Side-chain swaps in a nanobody against a RelE/ParE family toxin

The target, a type II toxin-antitoxin system toxin of the RelE/ParE family: MYSLEVERSCEAVIRKRCKKNKVLREALEKKIKQVLVNPHAFKPLRAPLENTWRVHILGSFVLIYDIDEKRKVVRLLKFAHHDEAYD

The starting binder, a nanobody: EVQLVESGGGLVQPGGSLRLSCTASGMKFPNNTMGWYRQAPGNQRELAATITSGGRTNYADSVKGRFTISRDKNTVYLQMNSLKPEDTAVYYCHLRLGLGGLSLGEYWGQGTQVTVSS

The site combines the target's N-terminus and strand residues (Met1 to Val6, and Leu76) with a helical surface extending from Glu11 to Leu36. The binder starts with Lys28 and Phe29 of its CDR1 loop against the first strand, while CDR3 residues Leu99 to Leu104 reach from that strand across the helices. Residues are numbered sequentially along each chain, not by an antibody convention. All structures and binding outcomes here are computed, not measured.

Mutant 1. For F29G, the predicted verdict is a binder about equivalent to the start. Phe29 rests against target Leu4, which glycine only grazes. The ring seems to contribute little in this starting design, but removing it brings no gain, so Phe29 stays.

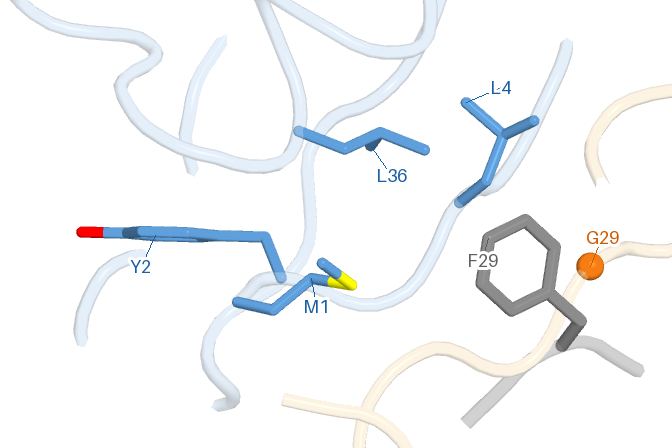
F29G near target Met1, Tyr2, Leu4 and Leu36, with the old side chain gray, the new one orange and target residues blue. Dashes in these pictures mark polar contacts in a single prediction; the discussion ignores those that don't recur across predictions.

Mutant 2. With G100T, binding is predicted to be far weaker than in the best design so far. The backbone of Gly100 hydrogen-bonds to target Glu11, whereas the threonine mutant cannot be placed reliably on the target. A side chain that branches next to the backbone may crowd this spot or restrict the loop's shape.

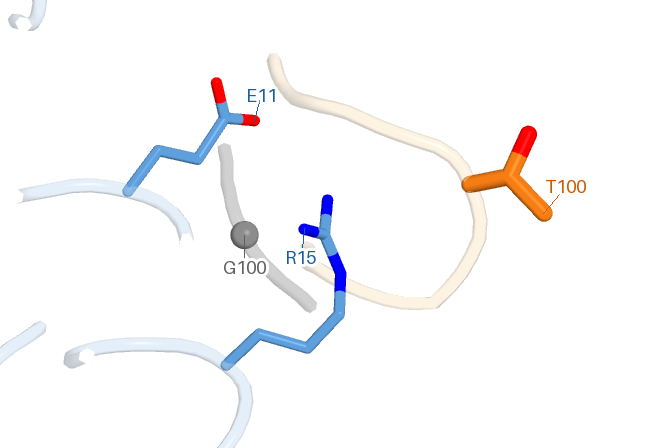
G100T laid onto the earlier design's pose, with target Glu11 and Arg15.

Mutant 3. G100P greatly diminishes predicted binding. Again no dependable pose emerges. Proline has no backbone NH to donate to target Glu11, and its ring limits backbone rotation; either could explain the loss. Gly100 stays.

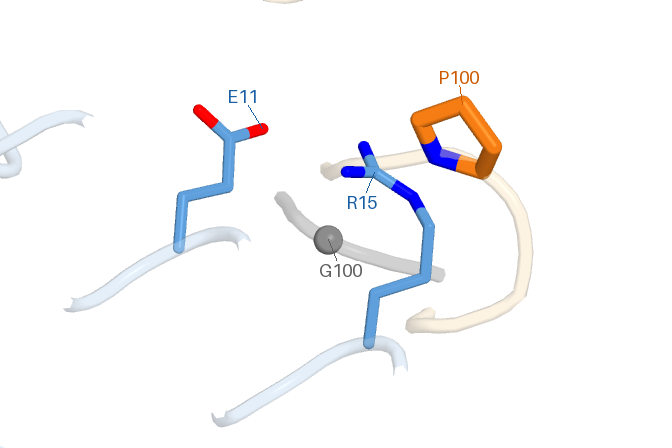
G100P laid onto the earlier design's pose, with target Glu11 and Arg15.

Mutant 4. The model says M27Q greatly strengthens the interface. Met27 has no lasting contact with the target, but Gln27 lies against Met1 and hydrogen-bonds to the backbone of Tyr2. Nearby, binder Lys28 gains a backbone-to-backbone hydrogen bond with target Leu4, and binder Pro30 settles against Val6. Unlike methionine, glutamine has an amide well suited to pairing with exposed backbone, and this probably helps align CDR1 with the target's strand. This mutant becomes the best design so far.

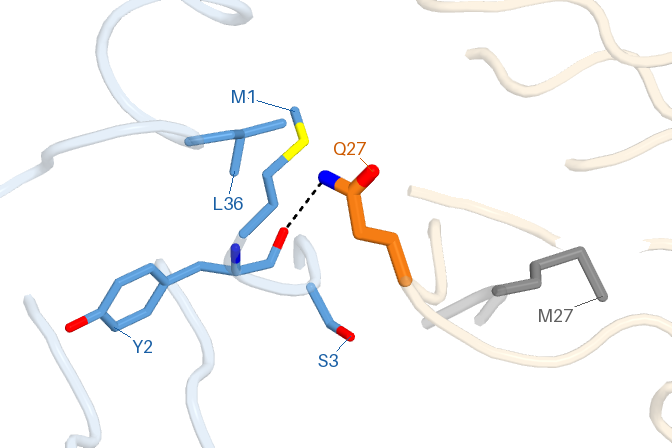
M27Q with target Met1, Tyr2, Ser3 and Leu36.

Mutant 5. Relative to the best design so far, N31S is predicted to favor complex formation. Asn31 only brushes target Glu11, and Ser31 makes no consistent contact. Binder Gln27, however, shifts its hydrogen bond from the backbone of target Tyr2 to that of Met1, and now rests against Tyr2 and Ser3. The benefit appears indirect, perhaps because the smaller residue lets CDR1 sit more comfortably. The swap is carried forward, giving M27Q/N31S.

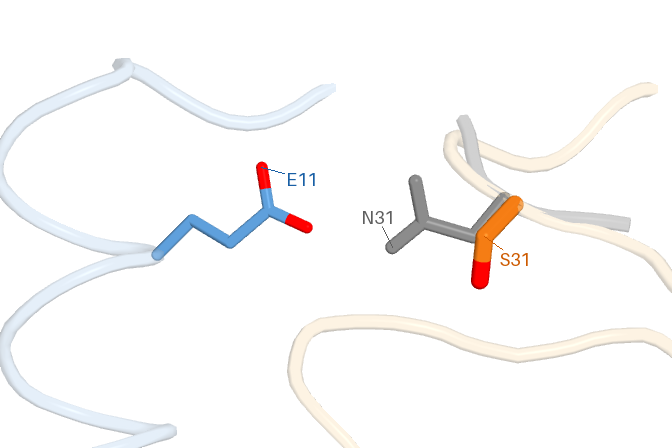
N31S with target Glu11.

Mutant 6. For L102Q, the predicted verdict is a severely impaired binder. Leu102 nestles among target Ile14, Cys18, Arg25, Leu28 and Glu29, a pocket offering nonpolar side chains and the carbon stems of charged ones. The mutant adopts a different pose, with Gln102 just skimming Lys30 and Lys33. Burying a polar amide in that pocket is probably costly, and Leu102 stays.

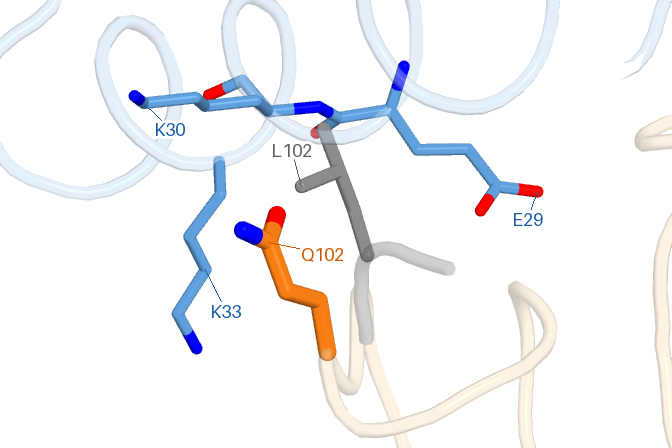
L102Q with target Glu29, Lys30 and Lys33, the old binder laid onto the new pose.

Mutant 7. With G101D, predicted binding is about as strong as in the best design so far. Gly101 lightly touches target Arg15 and Arg25, and Asp101 lightly touches Arg25 and Glu29, without forming a salt bridge. Binder Phe29 gains contact with target Met1, but Pro30 leaves Glu5 and Gly100 loses its hydrogen bond to Glu11. These changes may offset one another, and the swap is not kept.

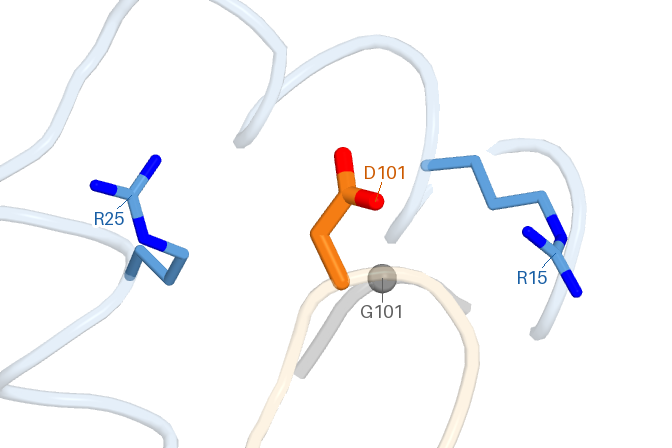
G101D with target Arg15 and Arg25.

Mutant 8. L97V enhances predicted binding. Neither leucine nor valine at this CDR3 position holds a contact with the target. Binder Gln27 returns its hydrogen bond from the backbone of target Met1 to that of Tyr2 and loses contact with Ser3. The contacts do not explain the gain, though valine's preference for extended backbone might help support the loop. The best design so far is now M27Q/N31S/L97V.

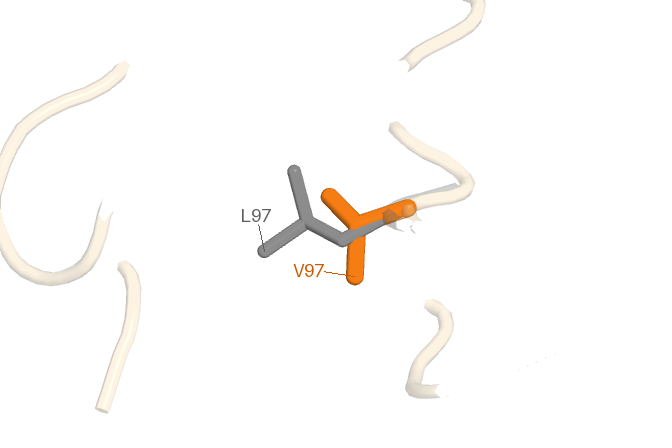
L97V, with no target residue close enough to be drawn.

Mutant 9. The model says K28I greatly weakens the interface. Lys28 uses its backbone to hydrogen-bond to target Ser3 and to the backbone of Leu4, while Ile28 keeps no regular contact. Binder Gln27 also loses its bond to Tyr2, and Pro30 lifts away from Leu4 and Glu5. Isoleucine has the same backbone groups, so its branched side chain presumably disturbs their alignment with the strand. Lys28 stays.

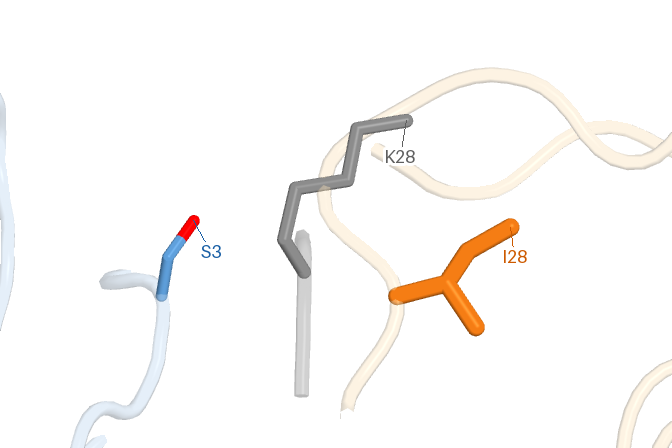
K28I with target Ser3.

Mutant 10. In the prediction, S103Y leaves complex formation essentially unaffected. Serine and tyrosine both hydrogen-bond to target Glu29 through their backbone, and binder Leu104 gains a contact with Lys33. The large ring finds no partner of its own, suggesting that the backbone does the work here. The swap is not adopted.

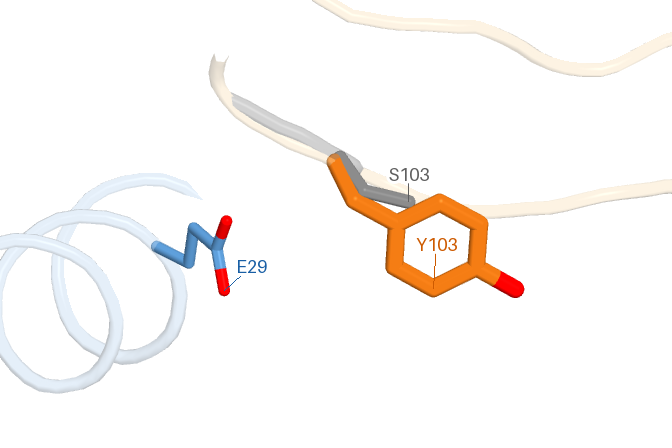
S103Y with target Glu29.

Mutant 11. For L102F, the predicted verdict is a much poorer binder. Leucine fits between target Ile14, Cys18, Arg25, Leu28 and Glu29, but phenylalanine yields no trustworthy pose. Together with L102Q, this suggests that the pocket selects for both nonpolar character and shape, a rigid aromatic ring probably being too bulky. Leu102 stays.

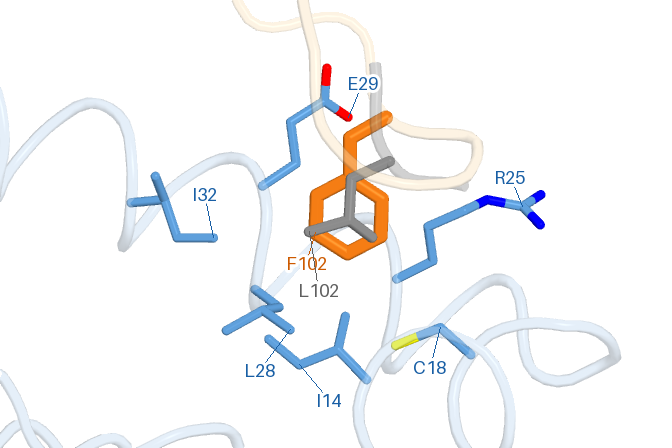
L102F with target Ile14, Cys18, Arg25, Leu28, Glu29 and Ile32.

Mutant 12. With G100E, binding is predicted to be far weaker than in the best design so far. Glu100 lies against target Arg15 but lacks glycine's backbone hydrogen bond to Glu11, and binder Pro30 loses Glu5 and Val6. A long acidic side chain near Glu11 may displace the loop through bulk or repulsion, despite the neighboring arginine. Gly100 stays.

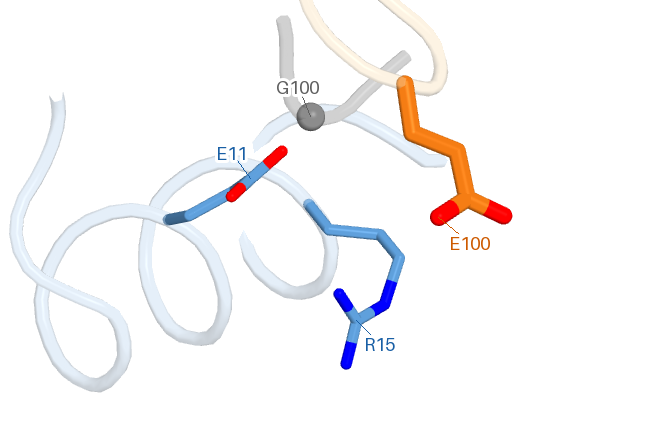
G100E with target Glu11 and Arg15.

Mutant 13. L104Q sharply diminishes predicted binding. Leu104 covers target Ile32 and lies alongside Glu29, whereas the glutamine mutant has no reliably modelled position on the target. An amide is likely a poor partner for this nonpolar patch, and the swap is dropped.

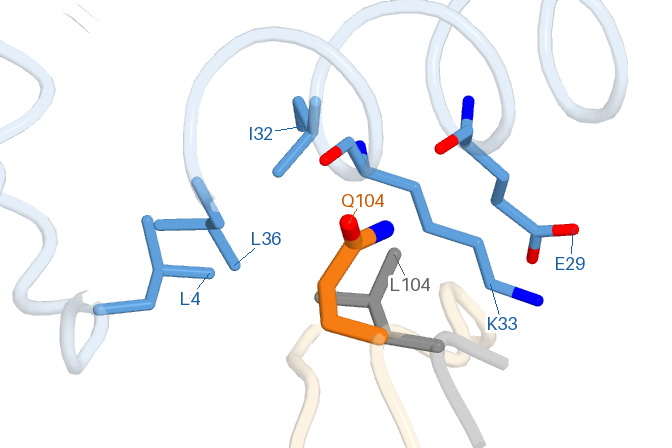
L104Q with target Leu4, Glu29, Ile32, Lys33 and Leu36.

Mutant 14. The model says L99H greatly weakens the interface. Leu99 sits in a hydrophobic cluster of target Leu4, Val6, Ile14 and Leu76. Histidine retains Leu4 and Val6 but loses Ile14 and Leu76, and binder Pro30 parts from Leu4, Glu5 and Val6. The flat, polar ring apparently fills the cluster poorly and unsettles CDR1 as well. Leu99 stays.

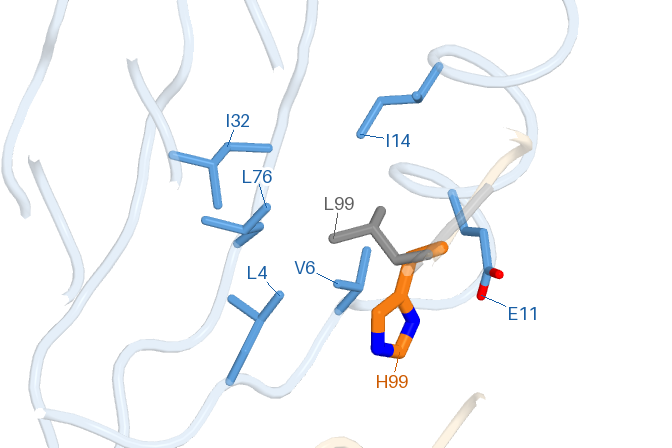
L99H with target Leu4, Val6, Glu11, Ile14, Ile32 and Leu76.

Mutant 15. Relative to the best design so far, G100S is predicted to leave complex formation about unchanged. Ser100 preserves the backbone hydrogen bond to target Glu11, rests against that residue and adds a hydrogen bond to Arg15; binder Leu104 also reaches Lys33. Set beside threonine, proline and glutamate, serine suggests that this position accepts a small, unbranched residue that keeps the backbone bond. The extra contacts bring no clear gain, so Gly100 stays.

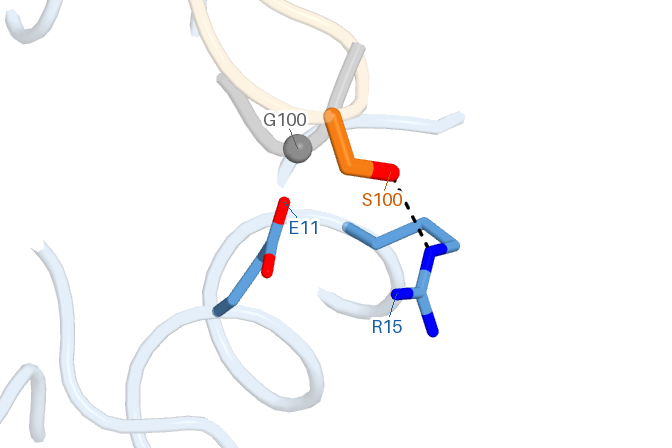
G100S with target Glu11 and Arg15.

Mutant 16. For S103H, the predicted verdict is a roughly equivalent binder. His103 makes the same backbone hydrogen bond to target Glu29 as serine does. As with tyrosine, the side chain seems to matter little, and Ser103 is retained.

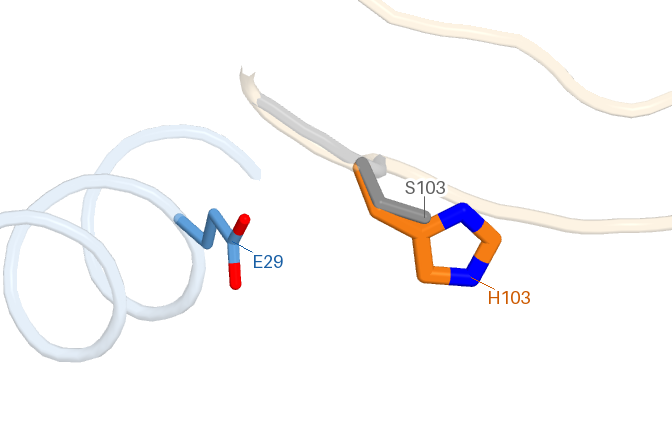
S103H with target Glu29.

Mutant 17. With L104V, predicted binding is far weaker than in the best design so far. Valine still meets target Ile32 but loses leucine's contact with Glu29. Binder Tyr107 gains contact with target Met1, while Gln27 loses Met1 and its bond to Tyr2, and Lys28 loses its bond to Ser3. Considered with L104Q, this implies that the position needs leucine's reach as well as its nonpolar surface. Leu104 stays.

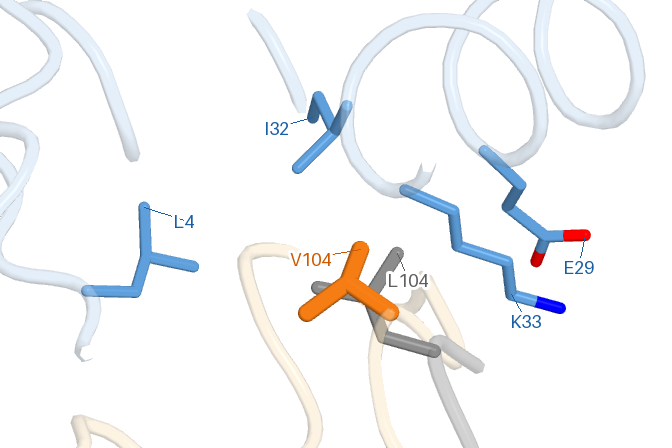
L104V with target Leu4, Glu29, Ile32 and Lys33.

Mutant 18. F29S greatly diminishes predicted binding. In this design Phe29 lies against both Leu4 and Leu36 of the target. Ser29 instead forms a backbone-to-backbone hydrogen bond with Leu4, while Lys28 loses its own, and Gln27 loses its hold on Met1 and Tyr2. CDR1 appears to slip along the strand. Glycine is tolerated here in the starting design, so the ring may matter only once CDR1 is closely seated, although the two swaps also differ in chemistry. Phe29 stays.

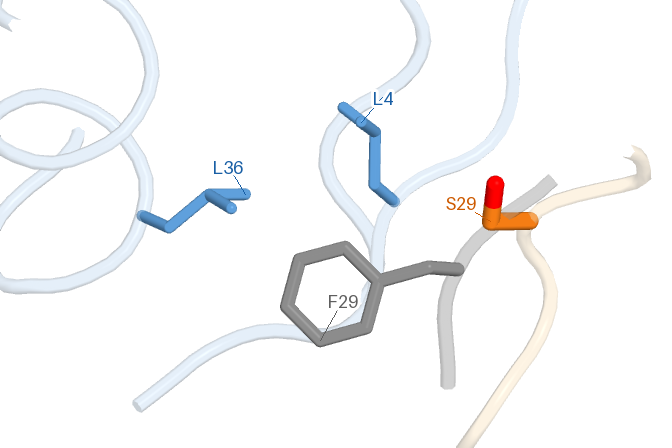
F29S with target Leu4 and Leu36.

The best design overall is M27Q/N31S/L97V, which has a confidently modelled interface and is predicted to bind far better than the start: EVQLVESGGGLVQPGGSLRLSCTASGQKFPSNTMGWYRQAPGNQRELAATITSGGRTNYADSVKGRFTISRDKNTVYLQMNSLKPEDTAVYYCHLRVGLGGLSLGEYWGQGTQVTVSS

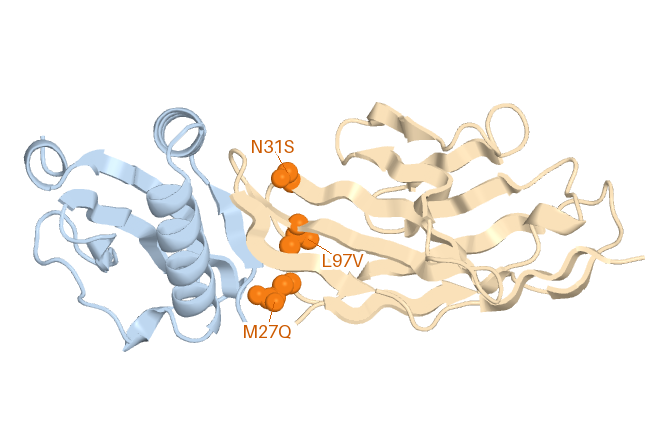
The whole final complex, with the target pale blue, the binder pale orange and the side chains that differ from the start as orange spheres.

Against this target, the predictions favor a binder that pairs CDR1 with the N-terminal strand and lays CDR3 leucines into the nonpolar surface beside it. In CDR1, they favor glutamine at 27 to bond with the target's backbone, lysine over isoleucine at 28 to preserve the backbone bonds to Ser3 and Leu4, and Phe29 against Leu4 and Leu36. Pro30, never swapped, lies along target Leu4 to Val6. The smaller Ser31 and Val97 seem to help without touching the target.

In CDR3, the predictions favor Leu99 against target Leu4, Val6, Ile14 and Leu76, Leu102 in the pocket around Ile14, Cys18 and Leu28, and Leu104 over Ile32. Binder position 100 suits glycine or serine, with its backbone bonded to target Glu11. Position 101 tolerates aspartate, and position 103 accepts large rings while its backbone holds target Glu29. The changes to avoid, on these predictions, are polar residues in place of any of those leucines, an aromatic ring at 102, a shorter side chain at 104, serine at 29, and threonine, proline or glutamate at 100.